Interviewer: A tryptophan stands out among the helices and loops of this site on ribonuclease VapC, from an Acidobacteriota bacterium.

The target is: MQLPSYVVDTSVAVKWYLQRDEANVKEAFRLLDDFRNRRCVLRAPELLLFEVANALASSRIEPSDLLEALDHLRSMEIELEAVRWQTLTKAVEIAHACGATVYDSYFLSLALETNSILVTADRAFLRRARGYSGITSLESLRLSS

The starting 63-residue minibinder is: FEEYLEEAENEGLTYEELLQILFDFIDAADEFYKTGEYDDDDEEYFNHLFLKIFNIVVIKMKE

Backbone model:
């Protein structure tokens, strides 16, 4: 029996490191707990590392804490995927269809390519991509598991 | 609060107990932020504590 496979995006991953004004932080930790106990697989493009670093750099966090958080994120056993041409070209198609950025759409493209579900807390992107079956909100995932 | 975290780590609390501390911290910080009576130094301190709690919980998850 195959474990569920999820792609996490920046909106979910930052909840592990930033608390202020972040909804659903507890849900993000529950997802991490499921992953650590081998009840699911987590994937993300390597792009995630850059986006989390940028989000933390734009917040009130000590520089040494920022570097520690990034080191922790890269040491997790999340399946980090290198950029692939096929994934990128599909992301461009999704971005055009949804009126979304290529960056956001790349996460969904990866999820579709890997038969995973994109878990996101970005409500604007979730609305733009509502025609795709491979995307869900972080809130909805907690209820499903 | 840092002394409490060090005591929790040294006492060998269970994963479930550590996760509850994390969730209690999240709730307390949310209530504090709702007051609007904080500055940038307070926010940096809370982010520091959040990272420390998270690191302890993650270490315990591996056990």
């Amino acid at each position: 029996m195959q474990l569920p496979s999820y792609v996490v995006d920046t909106s979910v991953a930052v909840k592990w490191y930033l608390q202020r004004d972040e909804a659903n932080v507890k849900e993000a930790f529950r997802l991490l707990d499921d992953f650590r106990n081998r009840r699911c697989v987590l994937r993300a493009p390597e792009l995630l590392l850059f986006e989390v670093a940028n989000a933390l750099a734009s917040s009130r966090i000590e520089p040494s804490d920022l570097l520690e958080a990034l080191d922790h994120l890269r040491s997790m056993e999340i399946e980090l995927e290198a950029v692939r041409w096929q994934t990128l070209t599909k992301a461009v198609e999704i971005a055009h269809a949804c009126g979304a950025t290529v960056y956001d759409s790349y996460f969904l493209s990866l999820a579709l390519e890997t038969n995973s579900i994109l878990v996101t807390a970005d409500r604007a992107f979730l609305r733009r991509a509502r025609g795709y079956s491979g995307i869900t909100s972080l809130e909805s995932l907690r209820l499903s598991s | 609060f840092e002394e409490y975290l060090e005591e929790a780590e040294n006492e060998g609390l269970t994963y479930e107990e550590l996760l509850q501390i994390l969730f209690d911290f999240i709730d307390a910080a949310d209530e504090f932020y709702k007051t609007g009576e904080y500055d940038d130094d307070d926010e940096e301190y809370f982010n520091h504590l959040f990272l420390k709690i998270f690191n302890i919980v993650v270490i315990k998850m591996k056990e």

Designer: Every structure and binding effect here is computed, with nothing measured.

Interviewer: The first change is I26->Y, in the binder's second helix. The start has no reliable pose to show what I26 touches. True or false: predicted binding changes very little.

Designer: False; it improves, making this the current lead. Y26 rests against target Q19, V25 and K26 and hydrogen-bonds to the target's E22 backbone. That added reach may help settle the pose.

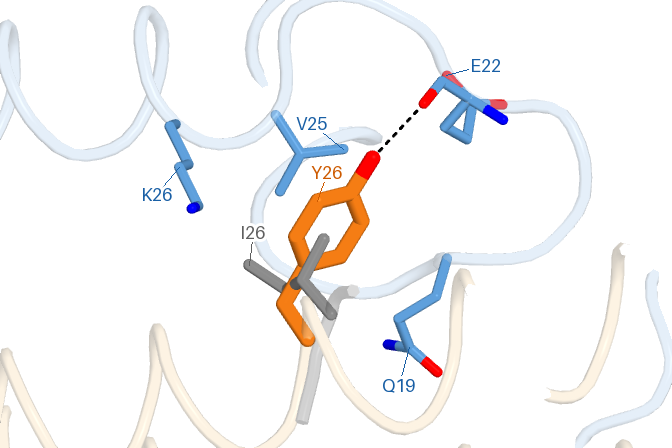
I26->Y beside target Q19, E22, V25 and K26, with old side chains gray, new ones orange and target residues blue. The close-ups each come from a single predicted structure, whose polar contacts are dashed; a bond that most other predictions lack is treated as absent in the text.

Interviewer: Next come L22->I and D27->Q. L22 touches target F29, and D27 forms a salt bridge with target K26. Predicted gain, loss or no change?

Designer: Loss. I22 still meets F29, but neutral Q27 has no steady partner, and binder Y26 slips off K26. Losing hold of that lysine may contribute.

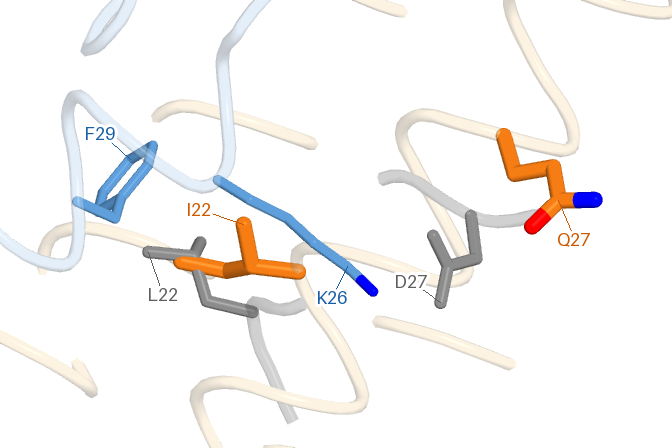
L22->I and D27->Q with target K26 and F29.

Interviewer: In the third helix, K52 pairs with target E68, and M61 lies against target L32, R36 and M76. Are K52->Y and M61->D predicted to help, or are they a liability?

Designer: A liability, leaving no trustworthy pose. Removing a salt bridge and putting charge beside greasy residues could each hurt.

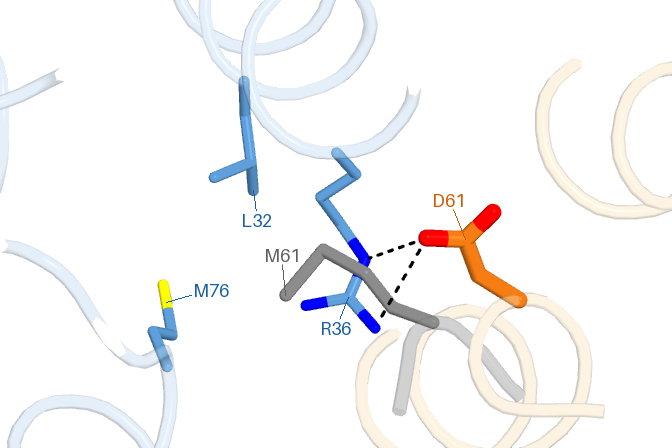
M61->D with target L32, R36 and M76.

Interviewer: What's the computed verdict on Y26->V, G36->H, F50->L and K52->Q? Y26 has the contacts it gained earlier, and loop residue G36 has no steady ones. F50 touches target Y17, Q19 and F29, and K52 pairs with E68.

Designer: Unfavourable, with weaker predicted binding. V26 keeps only target V25, L50 trades Q19 for L18, and neither H36 nor Q52 engages. The smaller side chain at 50 and the missing salt bridge are plausible costs.

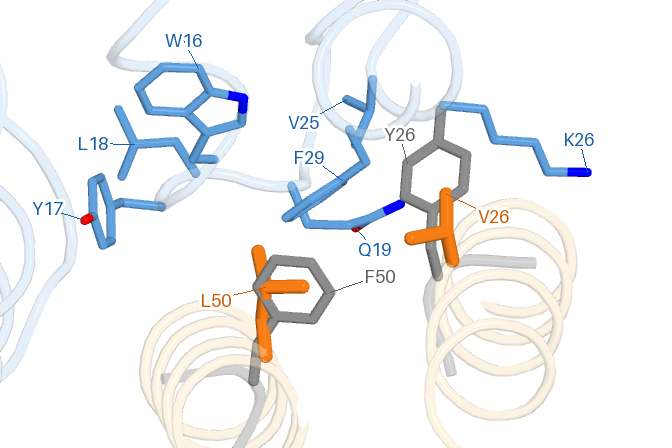
F50->L and Y26->V with target W16, Y17, L18, Q19, V25, K26 and F29.

Interviewer: Take E44->Y and F50->D. E44 touches target I61 and the like-charged E62, while F50 meets Y17, Q19 and F29. True or false: predicted binding barely moves.

Designer: False; it deteriorates sharply, and no dependable pose remains. Burying aspartate among aromatic rings is probably costly, though the tyrosine may share the blame.

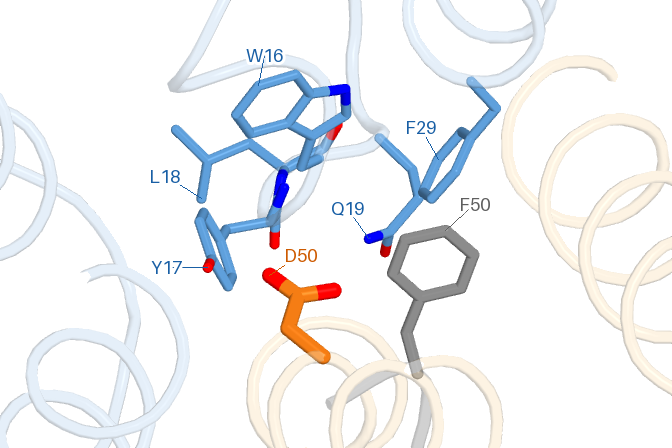
F50->D, laid onto the earlier design's pose, with target W16, Y17, L18, Q19 and F29.

Interviewer: Now L19->F, Y26->V, N55->L and V58->D. On the target, L19 touches F29 and D33, and Y26 meets Q19, E22, V25 and K26. N55 hydrogen-bonds to E68, and both N55 and V58 touch H72. Gain, loss or no change in the prediction?

Designer: Gain, and all four enter the current lead. F19 meets F29, V26 touches V25 and K26, and L55 lies along E68 and H72. D58 forms a salt bridge with target R36 and hydrogen-bonds to H72, while binder F50 extends to W16 and L18. The new charge pair and fuller packing may both help.

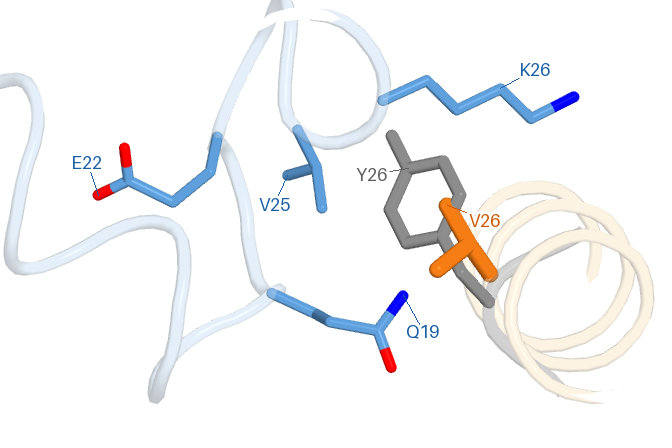
Y26->V with target Q19, E22, V25 and K26.

Interviewer: Y15 hydrogen-bonds to target D33, and E44 touches target I61 and E62. Do Y15->L and E44->R improve predicted binding, or are they a liability?

Designer: They improve it, and both join the current lead. L15 only grazes D33. R44 spans target R60, I61 and E62, despite sharing R60's charge. Binder D30 and N47 gain hydrogen bonds to target Q19, which may outweigh the lost bridge between binder D27 and target K26.

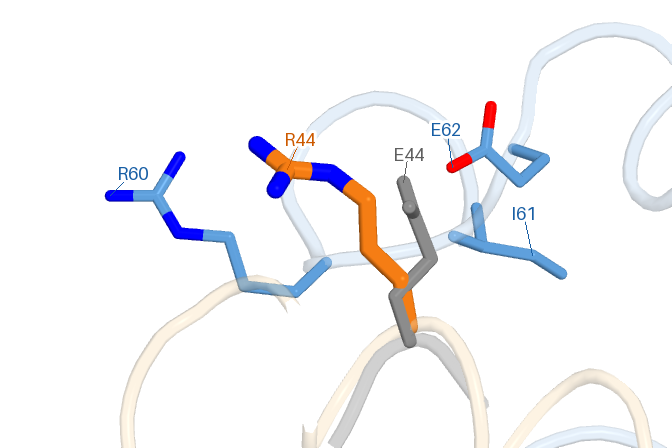
E44->R with target R60, I61 and E62.

Interviewer: What's the predicted verdict on F23->R, R44->E, F46->W and F50->H? F23 touches target K26 and F29, R44 spans R60 to E62, and F46 brushes Q19. F50 covers target W16 through Q19, plus F29.

Designer: Strongly unfavourable, with much weaker predicted binding. W46 reaches Q19 and H50 makes hydrogen bonds, but both H50 and R23 lose F29. R23 also nears target R30, and E44 nears E62. Repulsion and lost aromatic packing probably outweigh the new bonds.

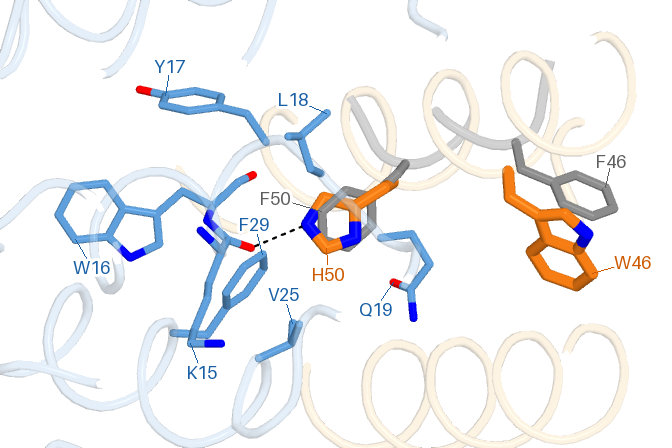
F50->H and F46->W with target K15, W16, Y17, L18, Q19, V25 and F29.

Interviewer: Consider L15->H, F19->Y, F23->W and K52->L. On the target, L15 grazes D33, F19 touches F29 and D33, F23 meets K26 and F29, and K52 pairs with E68. True or false: predicted binding stays about the same.

Designer: False; it deteriorates badly. H15 skims target N37, Y19 hydrogen-bonds to D33 but leaves F29, and W23 adds R30. L52 has no partner, and binder Y38 releases target R20. The lost polar links may matter more than the bigger rings.

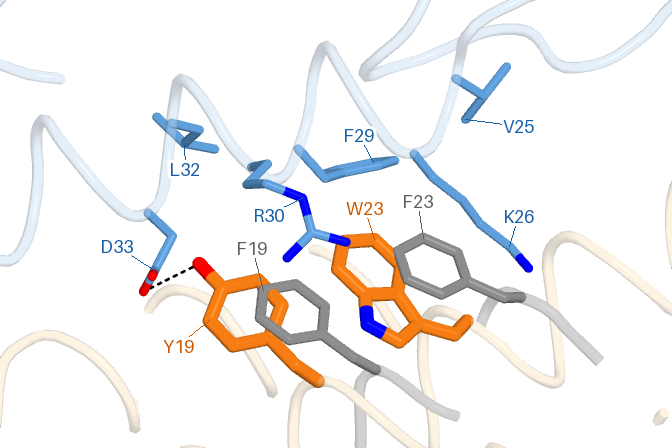
F23->W and F19->Y with target V25, K26, F29, R30, L32 and D33.

Interviewer: Next are V26->T, E43->Q, L51->R and K62->Y. V26's backbone hydrogen-bonds to target Q19, and E43 pairs with R20 and touches R60. L51 nestles among target Y17, D65, E68 and A69, and K62 lies against R36. Predicted gain, loss or no change?

Designer: A large loss. T26 barely reaches Q19, Q43 swaps its salt bridge for a hydrogen bond, and Y62 hydrogen-bonds to R36. R51 pairs with E68 but abandons Y17 and A69, suggesting that this spot needs nonpolar filling despite the nearby acids.

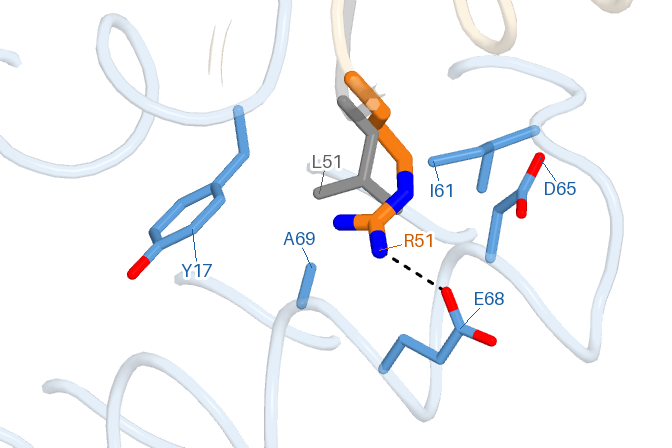
L51->R with target Y17, I61, D65, E68 and A69.

Interviewer: Are F23->Y, F25->H, D30->H and R44->T predicted to help or hurt? F23 touches target K26 and F29, F25 brushes Q19, D30 hydrogen-bonds to Q19, and R44 spans R60 to E62.

Designer: They hurt considerably. Y23 keeps its contacts, H25 has none, H30 switches to the target's E22 backbone, and T44 retains only E62. Binder N47 also loses Q19, so a looser grip on both target loops may be responsible.

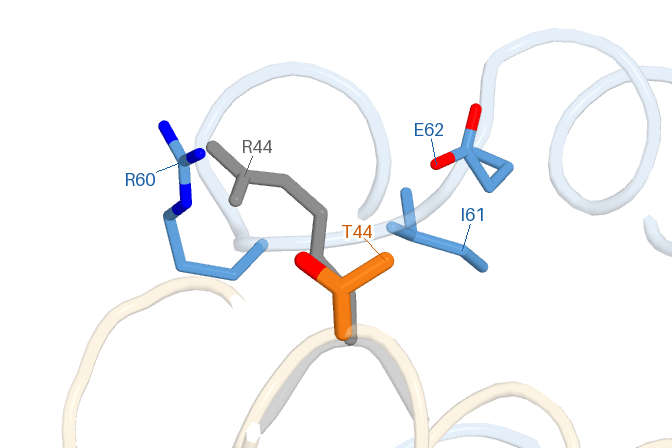
R44->T with target R60, I61 and E62.

Interviewer: And the computed verdict on F19->R, A29->S, F50->V and D58->S? F19 touches target F29 and D33, and A29 meets Q19. F50 covers W16 through Q19 and F29, while D58 links to R36 and H72.

Designer: Unfavourable; modelled binding weakens. R19 gains a salt bridge with D33, but S58 loses the one with R36. S29 barely reaches Q19, and V50 keeps Q19 alone. Valine is probably too short to reach the target's aromatic rings.

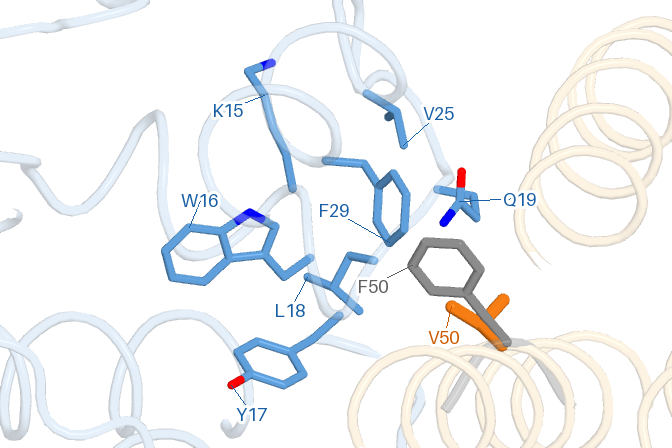
F50->V with target K15, W16, Y17, L18, Q19, V25 and F29.

Interviewer: Here is F23->L alone, where the ring touches target K26 and F29. True or false: it makes little predicted difference.

Designer: False; computed binding deteriorates. L23 keeps K26 but misses F29, and binder D30 and N47 lose their hydrogen bonds to target Q19. The ring seems to help seat the binder in a way leucine cannot.

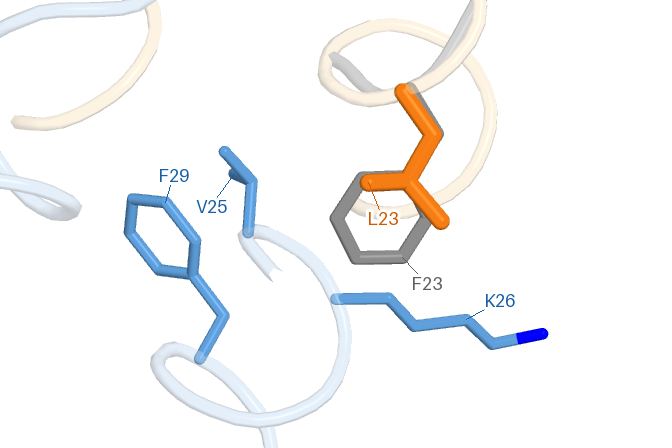
F23->L with target V25, K26 and F29.

Interviewer: Now F25->L, Y33->M, L51->I and D58->F. On the target, F25 brushes Q19, Y33 touches R20, L51 meets Y17, D65, E68 and A69, and D58 links to R36 and H72. Predicted gain, loss or no change?

Designer: A heavy loss. L25 and M33 have no steady partners, and I51 touches only I61 and D65. F58 spreads over L32, R36, H72 and M76 but gives up the polar bonds. That extra packing apparently cannot offset the losses around Y17, R20 and R36.

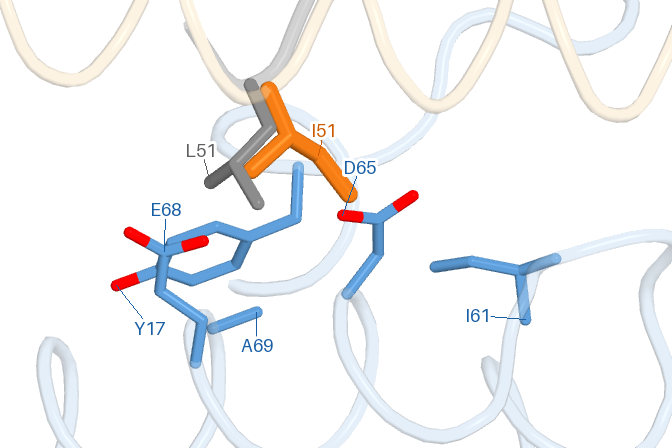
L51->I with target Y17, I61, D65, E68 and A69.

Interviewer: F50 covers target W16 through Q19 and F29, and F54 touches target W16, Y17, F29, L32 and H72. Do F50->L and F54->H improve predicted binding, or are they a liability?

Designer: A severe liability, with no convincing pose left. Making one side chain smaller and the other more polar probably undermines the hydrophobic core of the interface.

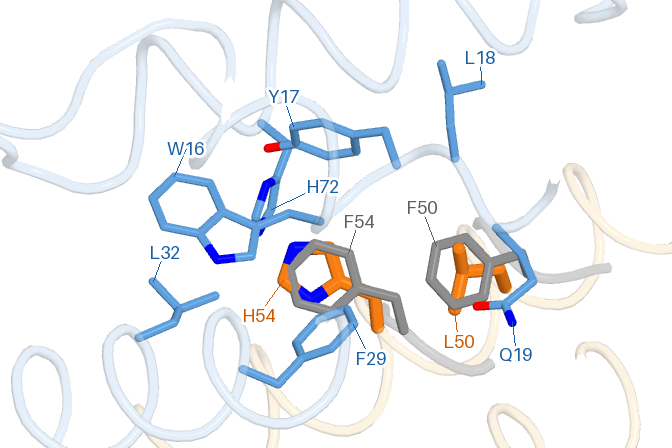
F54->H and F50->L with target W16, Y17, L18, Q19, F29, L32 and H72.

Interviewer: What's the predicted verdict on L15->Y with F54->H? L15 grazes target D33, and F54 sits in that same hydrophobic patch.

Designer: Unfavourable, with binding expected to weaken. Y15 hydrogen-bonds to D33, and H54 to the W16 backbone, but H54 and binder M61 both lose target L32. Histidine may be too polar here, although undoing Y15->L could also contribute.

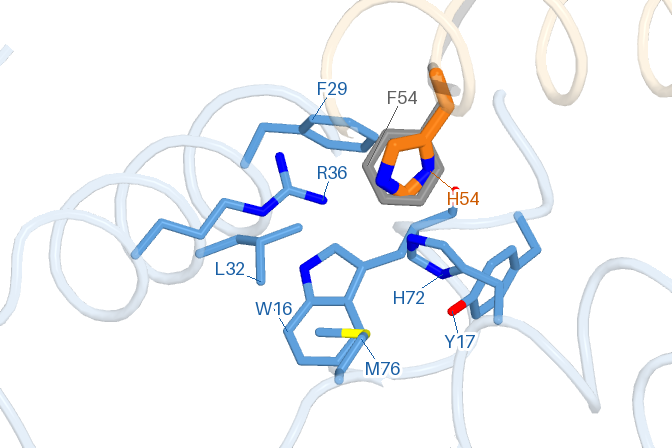
F54->H with target W16, Y17, F29, L32, R36, H72 and M76.

Interviewer: Take F50->L alone, replacing the ring over target W16 through Q19 and F29. True or false: predicted binding hardly changes.

Designer: False; it deteriorates. L50 keeps Y17, L18 and Q19 but loses W16 and F29, and binder F19 also leaves F29. Hydrophobicity alone seems insufficient without the ring's breadth.

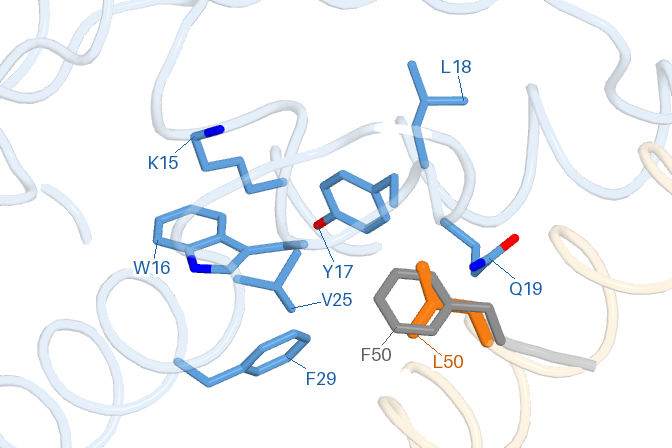
F50->L with target K15, W16, Y17, L18, Q19, V25 and F29.

Interviewer: Which design comes out best?

Designer: The one carrying Y15->L, L19->F, I26->V, E44->R, N55->L and V58->D. It has a confident pose and far better predicted binding than the start.

Its sequence is: FEEYLEEAENEGLTLEELFQILFDFVDAADEFYKTGEYDDDDERYFNHLFLKIFLIVDIKMKE

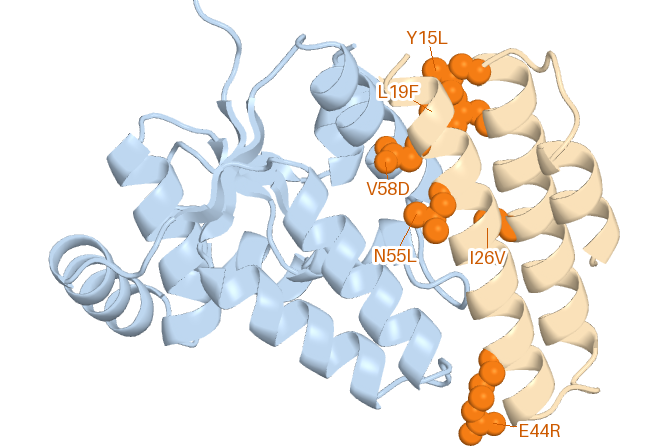
The final complex, target pale blue and binder pale orange, with side chains that differ from the start as orange spheres.

Interviewer: So what does this target want from a binder?

Designer: The predictions favour an aromatic centre, with binder F50 and F54 against target W16, Y17 and F29, and binder F19 and F23 also meeting F29. Single changes support phenylalanine over leucine at 23 and 50, while the other preferences come from combined changes. Binder L51 suits the space by target Y17 and A69, and M61 covers target L32.

Around that centre they favour complementary charges: binder D40 with target R60, E43 with R20, K52 with E68, and D58 with R36. Binder D30 and N47 supply hydrogen bonds to target Q19, and a long side chain at 44 spans the target's R60 loop. They disfavour shrinking the central rings, putting polar groups at 50, 51 or 54, and giving up the surrounding salt bridges.